User: The target is a helix-turn-helix domain protein from Eubacteriales. Where does this antibody Fv sit on it?

Target: MQRRETAWERVPVVMDLSYAAILLGVSLDRLRKLAQRGEFPAFKVGKLWRVNKTDMLFYIQKQVKTS

Starting Fv: VH: QVQLPESGPRLVKPSETLSLTCSVSGEKINKGFKLWTWIRQHPGKGLEWIGNILKQNLAFYSPSLKTRLTISIDTSKNQFYLRLNSATAADTAVYYCARRGEDNGDDDDGTEAMDVWGQGTTVTVSS VL: DIVMTQSPLSLPVTPGEPASISCRSSQSYSLPDGKSLIDWYLQKPGQSPQLLIYLASNRASGVPDRFSGSGSGTYFTLKISRVEAEDVGVYYCMQSPIELSTFGQGTKVEIK

Computed backbone of the complex, before any changes:
């Protein structure tokens, strides 16, 4: 079954970590560990991890490029 | 070695959907953070970026085309696709697929740019 | 909107002489480390485009050292120190943020 794509324009300005994990194609547990180690640009509001859309974009851009 | 042949109908009637397939060989499309990219070139004109997609169906679209445009990916077939609805003569072009970024699972020598291109396929939109 | 403006649009050259192509962008895009998101491509006659330079100044694998890129902010330059006959074709700069990549109009380099 073909899943419908997610257009970047529809991504929220702030998202929870579970949604970010879906967009990146990684498990929530893995992404939480990266966030806890400061290796993924997430921040906490209370006990909940959040991700800014712009930080997500820079993260993706950096992951595409290496040198 | 990585190859990106484009395929699909070469003639599309106005108002119909332009549909193309990029078949990826020599690597797995679902590995890493590569952007699978569509670009076109109108007759006698320059290159135009259409959009790109990550393996998890996260797509980035050119603003001028986004209302008609869908890019999709099927990792089980190692393919990604272009659909452009409501075609007009202005969509007549050579269409290229490209890989942006190298698989960097080991963080060695990736580039952020389109280092592998398909050969291009000409699509004519005409009655 | 990103507008990428190349100059010149046509560049007749004599083999052995240097050549220079400029690219101006309406906006600046860079990575957090300061690297500019500017790439250069060459499309030789009858061929698909090929990558020459990425991140403003890095030569792609197999690209001769006579090609160099430089610049920052909104102004970038591709230089060919000594043009060869095989260098003819159309050169494109591209500002390459992943959410909106934009090519320049192209500079046609040909032997005069």
């Amino acid at each position: 079954m073909q899943r419908r794509e997610t257009a970047w324009e529809r991504v929220p300005v702030v998202m929870d970590l579970s949604y970010a994990a879906i967009l990146l194609g990684v498990s929530l547990d893995r992404l939480r560990k990266l966030a806890q180690r400061g290796e993924f640009p997430a921040f906490k509001v209370g006990k909940l991890w959040r991700v800014n859309k712009t930080d997500m974009l820079f993260y993706i851009q950096k992951q595409v490029k290496t040198s | 070695q990585v190859q990106l042949p484009e395929s699909g109908p070469r003639l599309v009637k106005p108002s119909e959907t332009l549909s193309l397939t990029c078949s990826v060989s020599g690597e797995k499309i679902n590995k890493g953070f590569k952007l699978w990219t569509w670009i076109r070139q109108h007759p006698g004109k320059g290159l135009e970026w259409i959009g790109n997609i990550l393996k998890q169906n996260l797509a980035f679209y050119s603003p001028s085309l986004k209302t008609r445009l869908t890019i999709s990916i099927d990792t089980s077939k190692n393919q990604f696709y272009l659909r452009l609805n409501s075609a007009t003569a202005a969509d007549t072009a050579v269409y290229y697929c490209a890989r942006r970024g190298e698989d960097n699972g080991d963080d060695d020598d990736g580039t952020e740019a389109m280092d592998v291109w398909g050969q291009g396929t000409t699509v004519t939109v005409s009655s | 909107d990103i507008v990428m403006t190349q100059s010149p649009l046509s560049l007749p050259v004599t083999p052995g002489e240097p050549a220079s192509i400029s690219c101006r962008s309406s906006q600046s895009y860079s990575l957090p480390d300061g690297k500019s998101l500017i790439d250069w491509y060459l499309q030789k006659p009858g061929q698909s485009p090929q990558l020459l330079i990425y991140l403003a100044s890095n030569r792609a694998s197999g690209v001769p050292d006579r090609f160099s890129g430089s610049g920052s902010g909104t102004y970038f330059t591709l230089k060919i120190s000594r043009v060869e006959a095989e260098d003819v074709g159309v050169y494109y700069c591209m500002q390459s943020p992943i959410e909106l990549s934009t090519f320049g109009q192209g500079t046609k380099v040909e032997i005069k």

Advisor: The heavy chain (HC) runs alongside the target's N-terminal stretch, Glu5 to Glu9, and joins the light chain (LC) around the target helix spanning Leu57 to Val64 and the tail beyond. Numbering is sequential along each chain. All structures and binding effects here are inferred by computation, not observed.

User: Call the best design so far the template. Do HC E102Y and N104S bring about stronger binding than the start?

Advisor: No, predicted binding is about the same, so the template stays. HC Ser104 gives up the asparagine's contact with target Thr66, while HC Tyr102 only grazes target Val64 and Ser67.

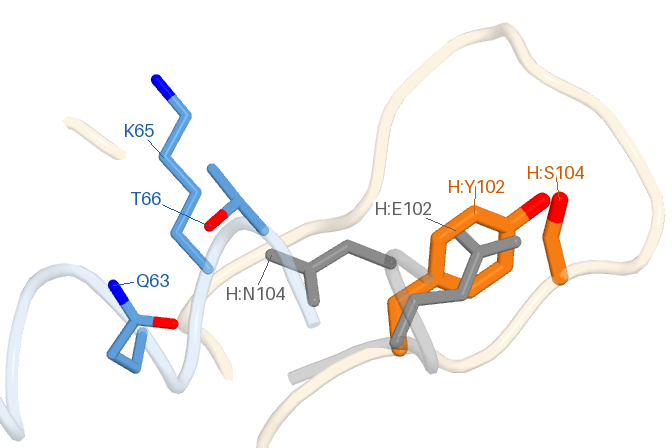
HC E102Y and N104S near target Gln63, Lys65 and Thr66, with old side chains gray, new ones orange and target residues blue. Here and below, any dashes link polar atoms that lie close in one sampled model; the text counts only contacts that most of the models share.

User: Would a design with HC D107E, HC D109E and LC I98E bind better or worse than the template?

Advisor: Far worse, by prediction, with no reliable placement on the target. Neither HC aspartate has a steady contact, but LC Ile98 rests against target Leu57, Ile60 and Gln61. A charge probably suits that largely hydrophobic patch poorly, though its effect isn't isolated.

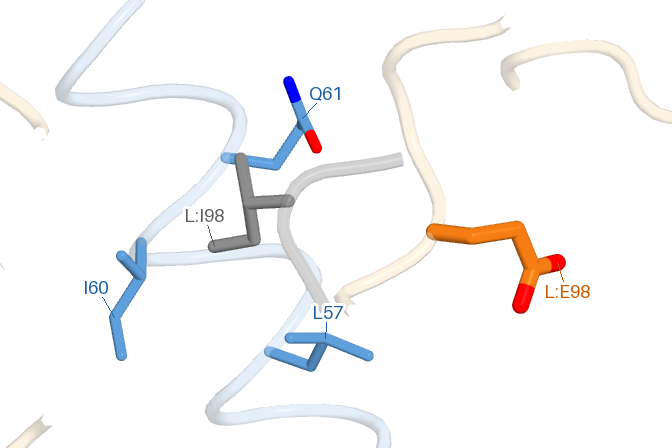
LC I98E, overlaid on the template's pose, beside target Leu57, Ile60 and Gln61.

User: Do HC L35P, HC G110L and LC S30R weaken binding?

Advisor: Yes, sharply, in the prediction, and no convincing complex emerges. In the template, HC Leu35 meets target Val64, while the other two positions only brush the target. Proline could distort the backbone, and leucine could crowd the glycine's space.

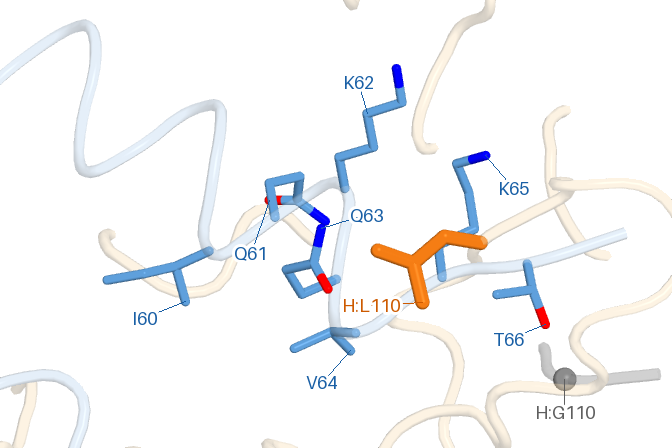
HC G110L, overlaid on the template's pose, near target Ile60 through Thr66.

User: Rank HC L35T plus F60L against the template: which binds more strongly?

Advisor: The template, by a wide predicted margin. Its HC Leu35 and Phe60 lie against target Val64 and Trp8, respectively. Shrinking both hydrophobic side chains may loosen both contacts, but the new arrangement is too uncertain to tell.

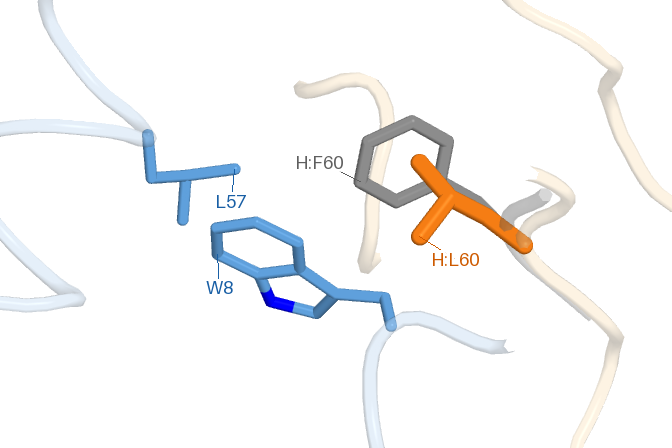
HC F60L, overlaid on the template's pose, beside target Trp8 and Leu57.

User: What's the verdict on HC F33I, HC A59T and LC I38L?

Advisor: Unfavourable, with much weaker predicted binding and no dependable pose. HC Phe33 normally covers target Leu24 and Gln63, HC Ala59 pairs its backbone with target Thr6 and Trp8, and LC Ile38 has no steady contact. Losing the broad aromatic ring is one plausible cause.

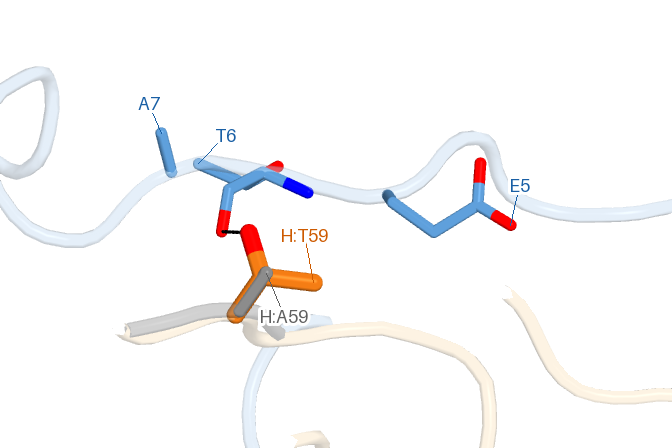
HC A59T beside target Glu5, Thr6 and Ala7.

User: What happens to binding with LC P97L and I98L?

Advisor: It is expected to fall steeply, and the pose is unresolved. LC Pro97 hardly reaches target Gln61, but may shape the loop so that the backbone of LC Ile98 can hydrogen-bond to that glutamine. Staying hydrophobic seems insufficient here.

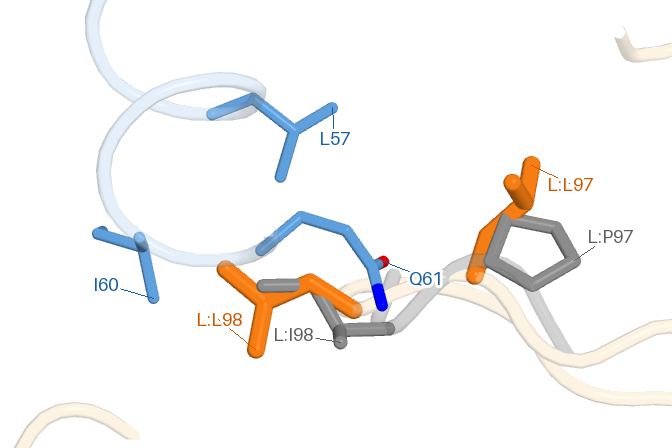
LC P97L and I98L, overlaid on the template's pose, near target Leu57, Ile60 and Gln61.

User: Do HC L54V and LC P32I bring about stronger binding?

Advisor: No, modelled binding weakens greatly, leaving no trustworthy pose. In the template, HC Leu54 touches target Ile60 and LC Pro32 lies on target Phe58. Valine may fall short, and replacing proline may relax a useful turn.

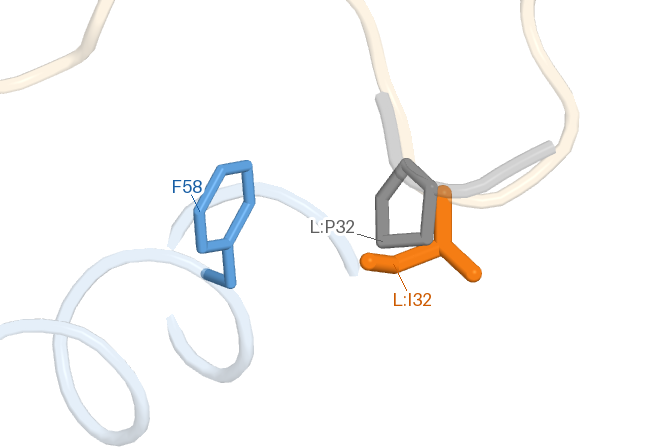
LC P32I, overlaid on the template's pose, beside target Phe58.

User: Would a design with HC N57I, A59T and A113Y bind better or worse?

Advisor: Better, by prediction, and it becomes the template. The pose shifts. HC Ile57 keeps the backbone pairing with target Thr6 and adds packing against target Arg3 and Leu23. HC Thr59 adds a hydrogen bond to the target Thr6 backbone. HC Tyr113 reaches target Lys65 through Ser67, where alanine had no steady contact, and bonds to the Lys65 backbone. Any of the three could contribute.

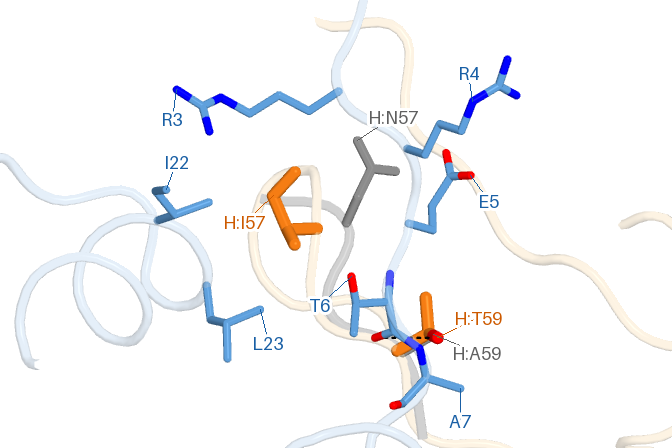
HC N57I and A59T near target Arg3 through Ala7, Ile22 and Leu23.

User: Do HC I53R, HC L58V and LC M94L weaken binding?

Advisor: Yes, predicted binding drops heavily, although HC Arg53 gains a salt bridge to target Glu5 and HC Val58 still meets target Trp8. LC position 94 stays off the target. HC Lys55 and Thr59 lose hydrogen bonds to the target backbone at Gly25 and Thr6, which may outweigh the new charge pair.

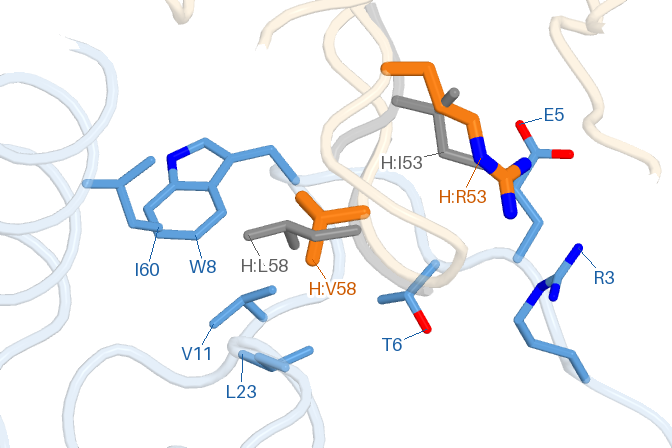
HC I53R and L58V near target Glu5, Trp8 and Leu23.

User: Rank HC F60L, HC G101R and LC S30D together against the template.

Advisor: The template is predicted to bind far more strongly, and this design has no settled placement. It removes the HC Phe60 ring from target Trp8 and puts bulky arginine where HC Gly101 skims target Val64. It also places a charge near target Phe58. Each could hurt.

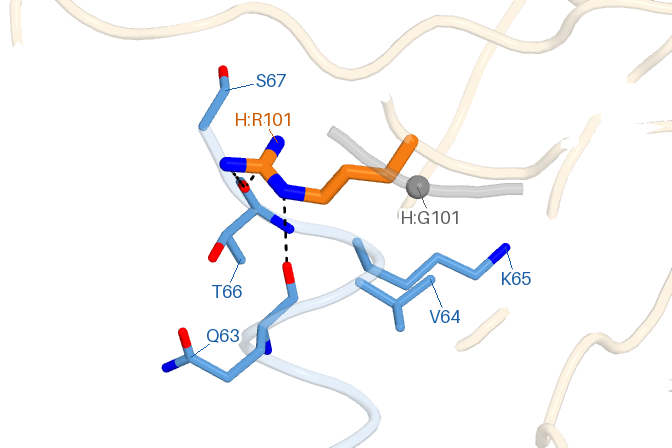
HC G101R near target Gln63 through Ser67.

User: What's the verdict on HC L54I with LC D39N?

Advisor: Unfavourable, with weaker computed binding. HC Ile54 only grazes target Ile60, where leucine packed, and LC Asn39 loses the aspartate's contact with target Ser67. The pose shifts, separating HC Leu35 from target Val64. Together with L54V, this suggests that branching near the backbone fits poorly there, though neither substitution comes alone.

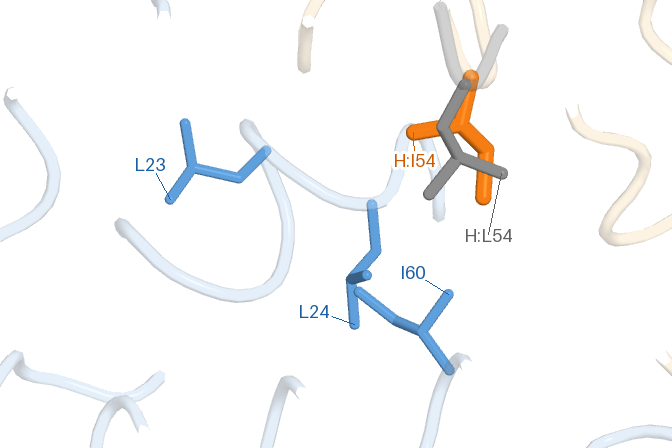
HC L54I beside target Leu23, Leu24 and Ile60.

User: What happens to binding with HC E102P and LC D33G?

Advisor: It is predicted to rise, so both join the template. HC Glu102 barely reached target Gln63, whereas proline nestles against target Val64, a good nonpolar match that may also stiffen the loop. LC position 33 has no steady contact either way. Elsewhere, HC Tyr113 reaches target Val64 and LC Ser96 bonds to target Lys65, although HC Thr59 loses its extra bond to target Thr6.

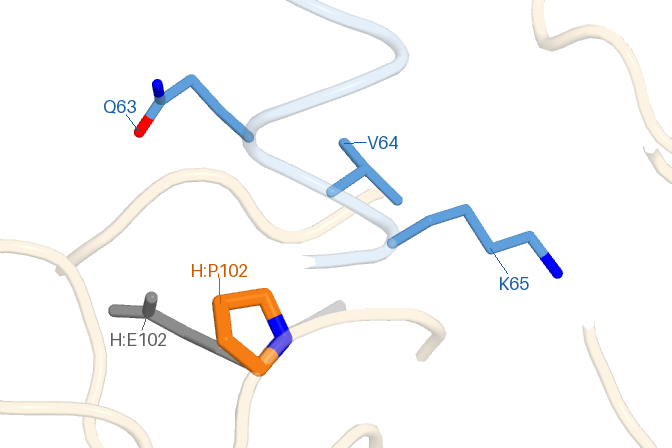
HC E102P beside target Gln63, Val64 and Lys65.

User: Do HC I57R and LC P32R bring about stronger binding?

Advisor: No, predicted binding roughly matches the template, which stays. HC Arg57 keeps the contact with target Leu23 and adds hydrogen bonds to target Arg4 and Thr6. LC Arg32 keeps target Phe58 and adds a salt bridge to target Asp55. The cost of ordering and desolvating two arginines may cancel those gains.

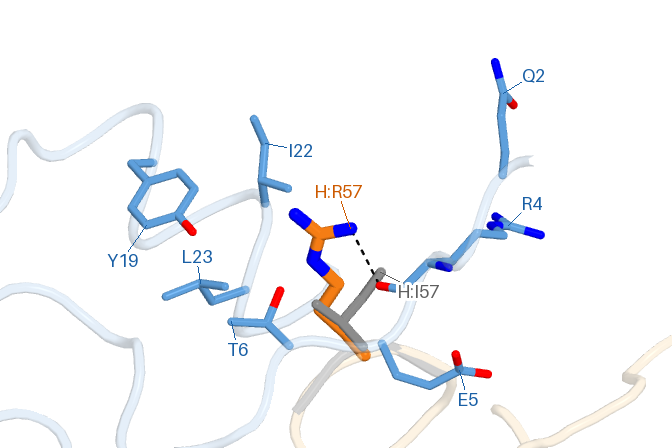
HC I57R near target Arg4, Thr6, Ile22 and Leu23.

User: Would HC D109G with LC I98V bind better or worse?

Advisor: Better, in the prediction, making this the template. LC Val98 lets go of target Leu57 but packs against target Ile60 and Gln61, keeping its backbone hydrogen bond. HC Thr59 regains its bond to target Thr6. HC position 109 has no steady contact before or after, and the contacts don't clearly explain the gain.

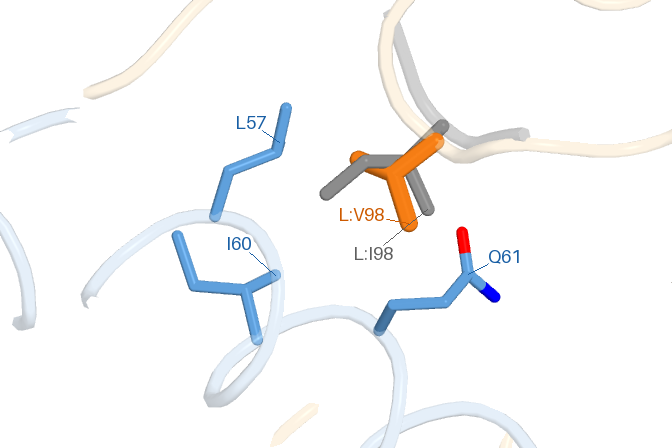
LC I98V beside target Leu57, Ile60 and Gln61.

User: Do HC F60I and D108E weaken binding?

Advisor: Yes, the computed loss is large. HC Ile60 still touches target Trp8, but without an aromatic face. HC Asp108 forms a salt bridge with target Arg30 that the longer glutamate loses, so geometry may matter as much as charge. Hydrogen bonds to the target backbone at Leu24 and Thr6 also disappear.

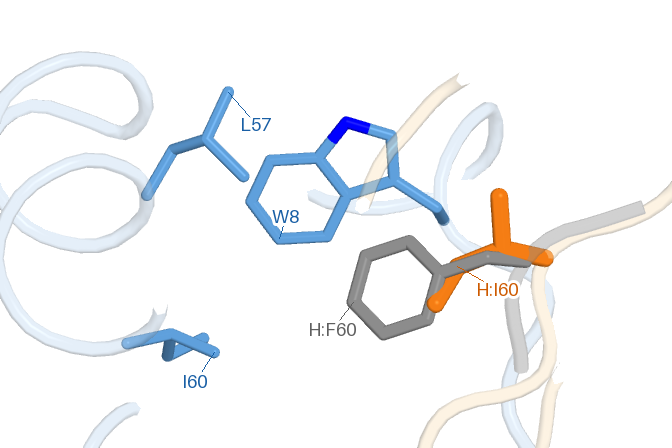
HC F60I beside target Trp8, Leu57 and Ile60.

User: Rank HC L35A plus F60L against the template.

Advisor: The template is far stronger by prediction, and this design finds no credible pose. Alanine probably cannot reach target Val64 as HC Leu35 does, and target Trp8 again loses its aromatic partner. The two effects can't be separated.

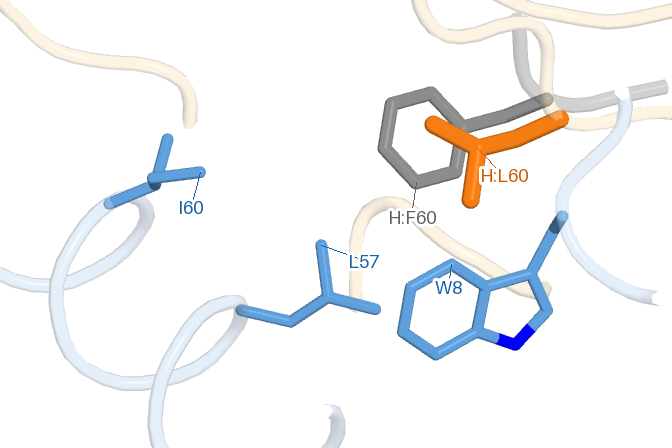
HC F60L beside target Trp8, Leu57 and Ile60.

User: What's the verdict on HC G101V with LC S96N?

Advisor: Strongly unfavourable for predicted binding. HC Val101 loses the glycine's faint touch on target Val64. LC Asn96 drops the serine's hydrogen bond to target Lys65, and LC Asp39 loses its salt bridge to that lysine. Larger side chains may disrupt the space around it.

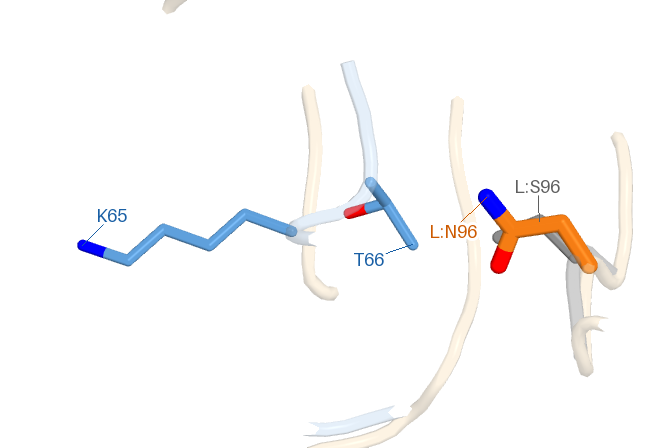
LC S96N near target Lys65 and Thr66.

User: What happens to binding with HC T59D, D108W and Y113R?

Advisor: It is expected to fall a long way. HC Asp59 loses the threonine's backbone pairing with target Thr6 and Trp8, perhaps repelled by target Glu5. HC Arg113 loses the tyrosine's hold on target Val64 and Lys65. HC Trp108 trades a salt bridge for packing against target Val26, Arg30, Leu31 and Leu34, apparently without making up the difference.

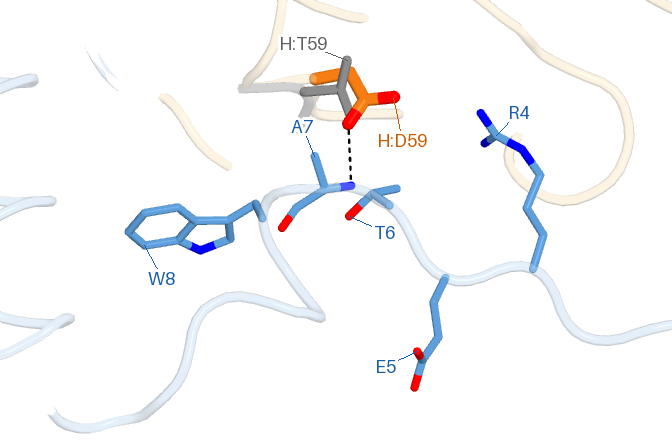
HC T59D beside target Arg4 through Trp8.

User: Which design is best overall?

Advisor: The one carrying HC N57I, A59T, E102P, D109G and A113Y with LC D33G and I98V. It is predicted to bind far better than the start, with a confidently modelled interface.

Its sequence: VH: QVQLPESGPRLVKPSETLSLTCSVSGEKINKGFKLWTWIRQHPGKGLEWIGNILKQILTFYSPSLKTRLTISIDTSKNQFYLRLNSATAADTAVYYCARRGPDNGDDDGGTEYMDVWGQGTTVTVSS VL: DIVMTQSPLSLPVTPGEPASISCRSSQSYSLPGGKSLIDWYLQKPGQSPQLLIYLASNRASGVPDRFSGSGSGTYFTLKISRVEAEDVGVYYCMQSPVELSTFGQGTKVEIK

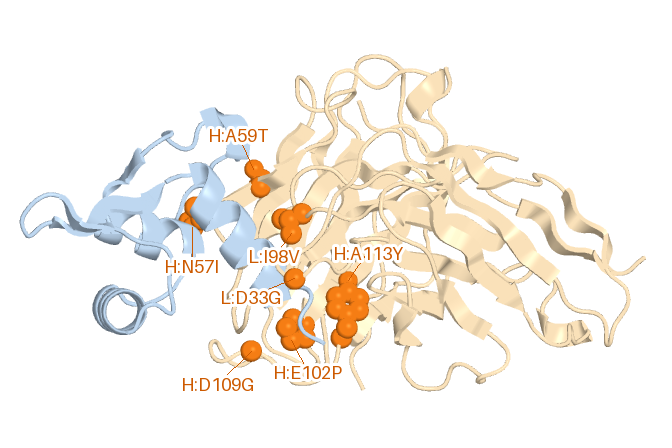
The whole final complex, with the target pale blue, the binder pale orange and substituted side chains as orange spheres.

User: What does this target want from a binder?

Advisor: The predictions favor backbone pairing with target Thr6 and Trp8, supported by HC Ile57 and Thr59, with aromatic HC Phe60 against the tryptophan. Along the target helix they favor closely fitted nonpolar side chains: HC Leu54 and LC Val98 at Ile60, HC Phe33 at Gln63, and HC Leu35, Pro102 and Tyr113 around Val64. They also favor short polar partners for the target's charges: LC Asp39 and Ser96 for Lys65, and HC Asp108 for Arg30.

Since the substitutions come in groups, each preference is an inference. The predictions argue against charge at HC 59, HC 113 or LC 98, bulk at HC 101, shrinking HC Leu35, and removing the rings at HC 33 or 60. Above all, they favor preserving the backbone hydrogen bonds and hydrophobic core over adding new salt bridges around them.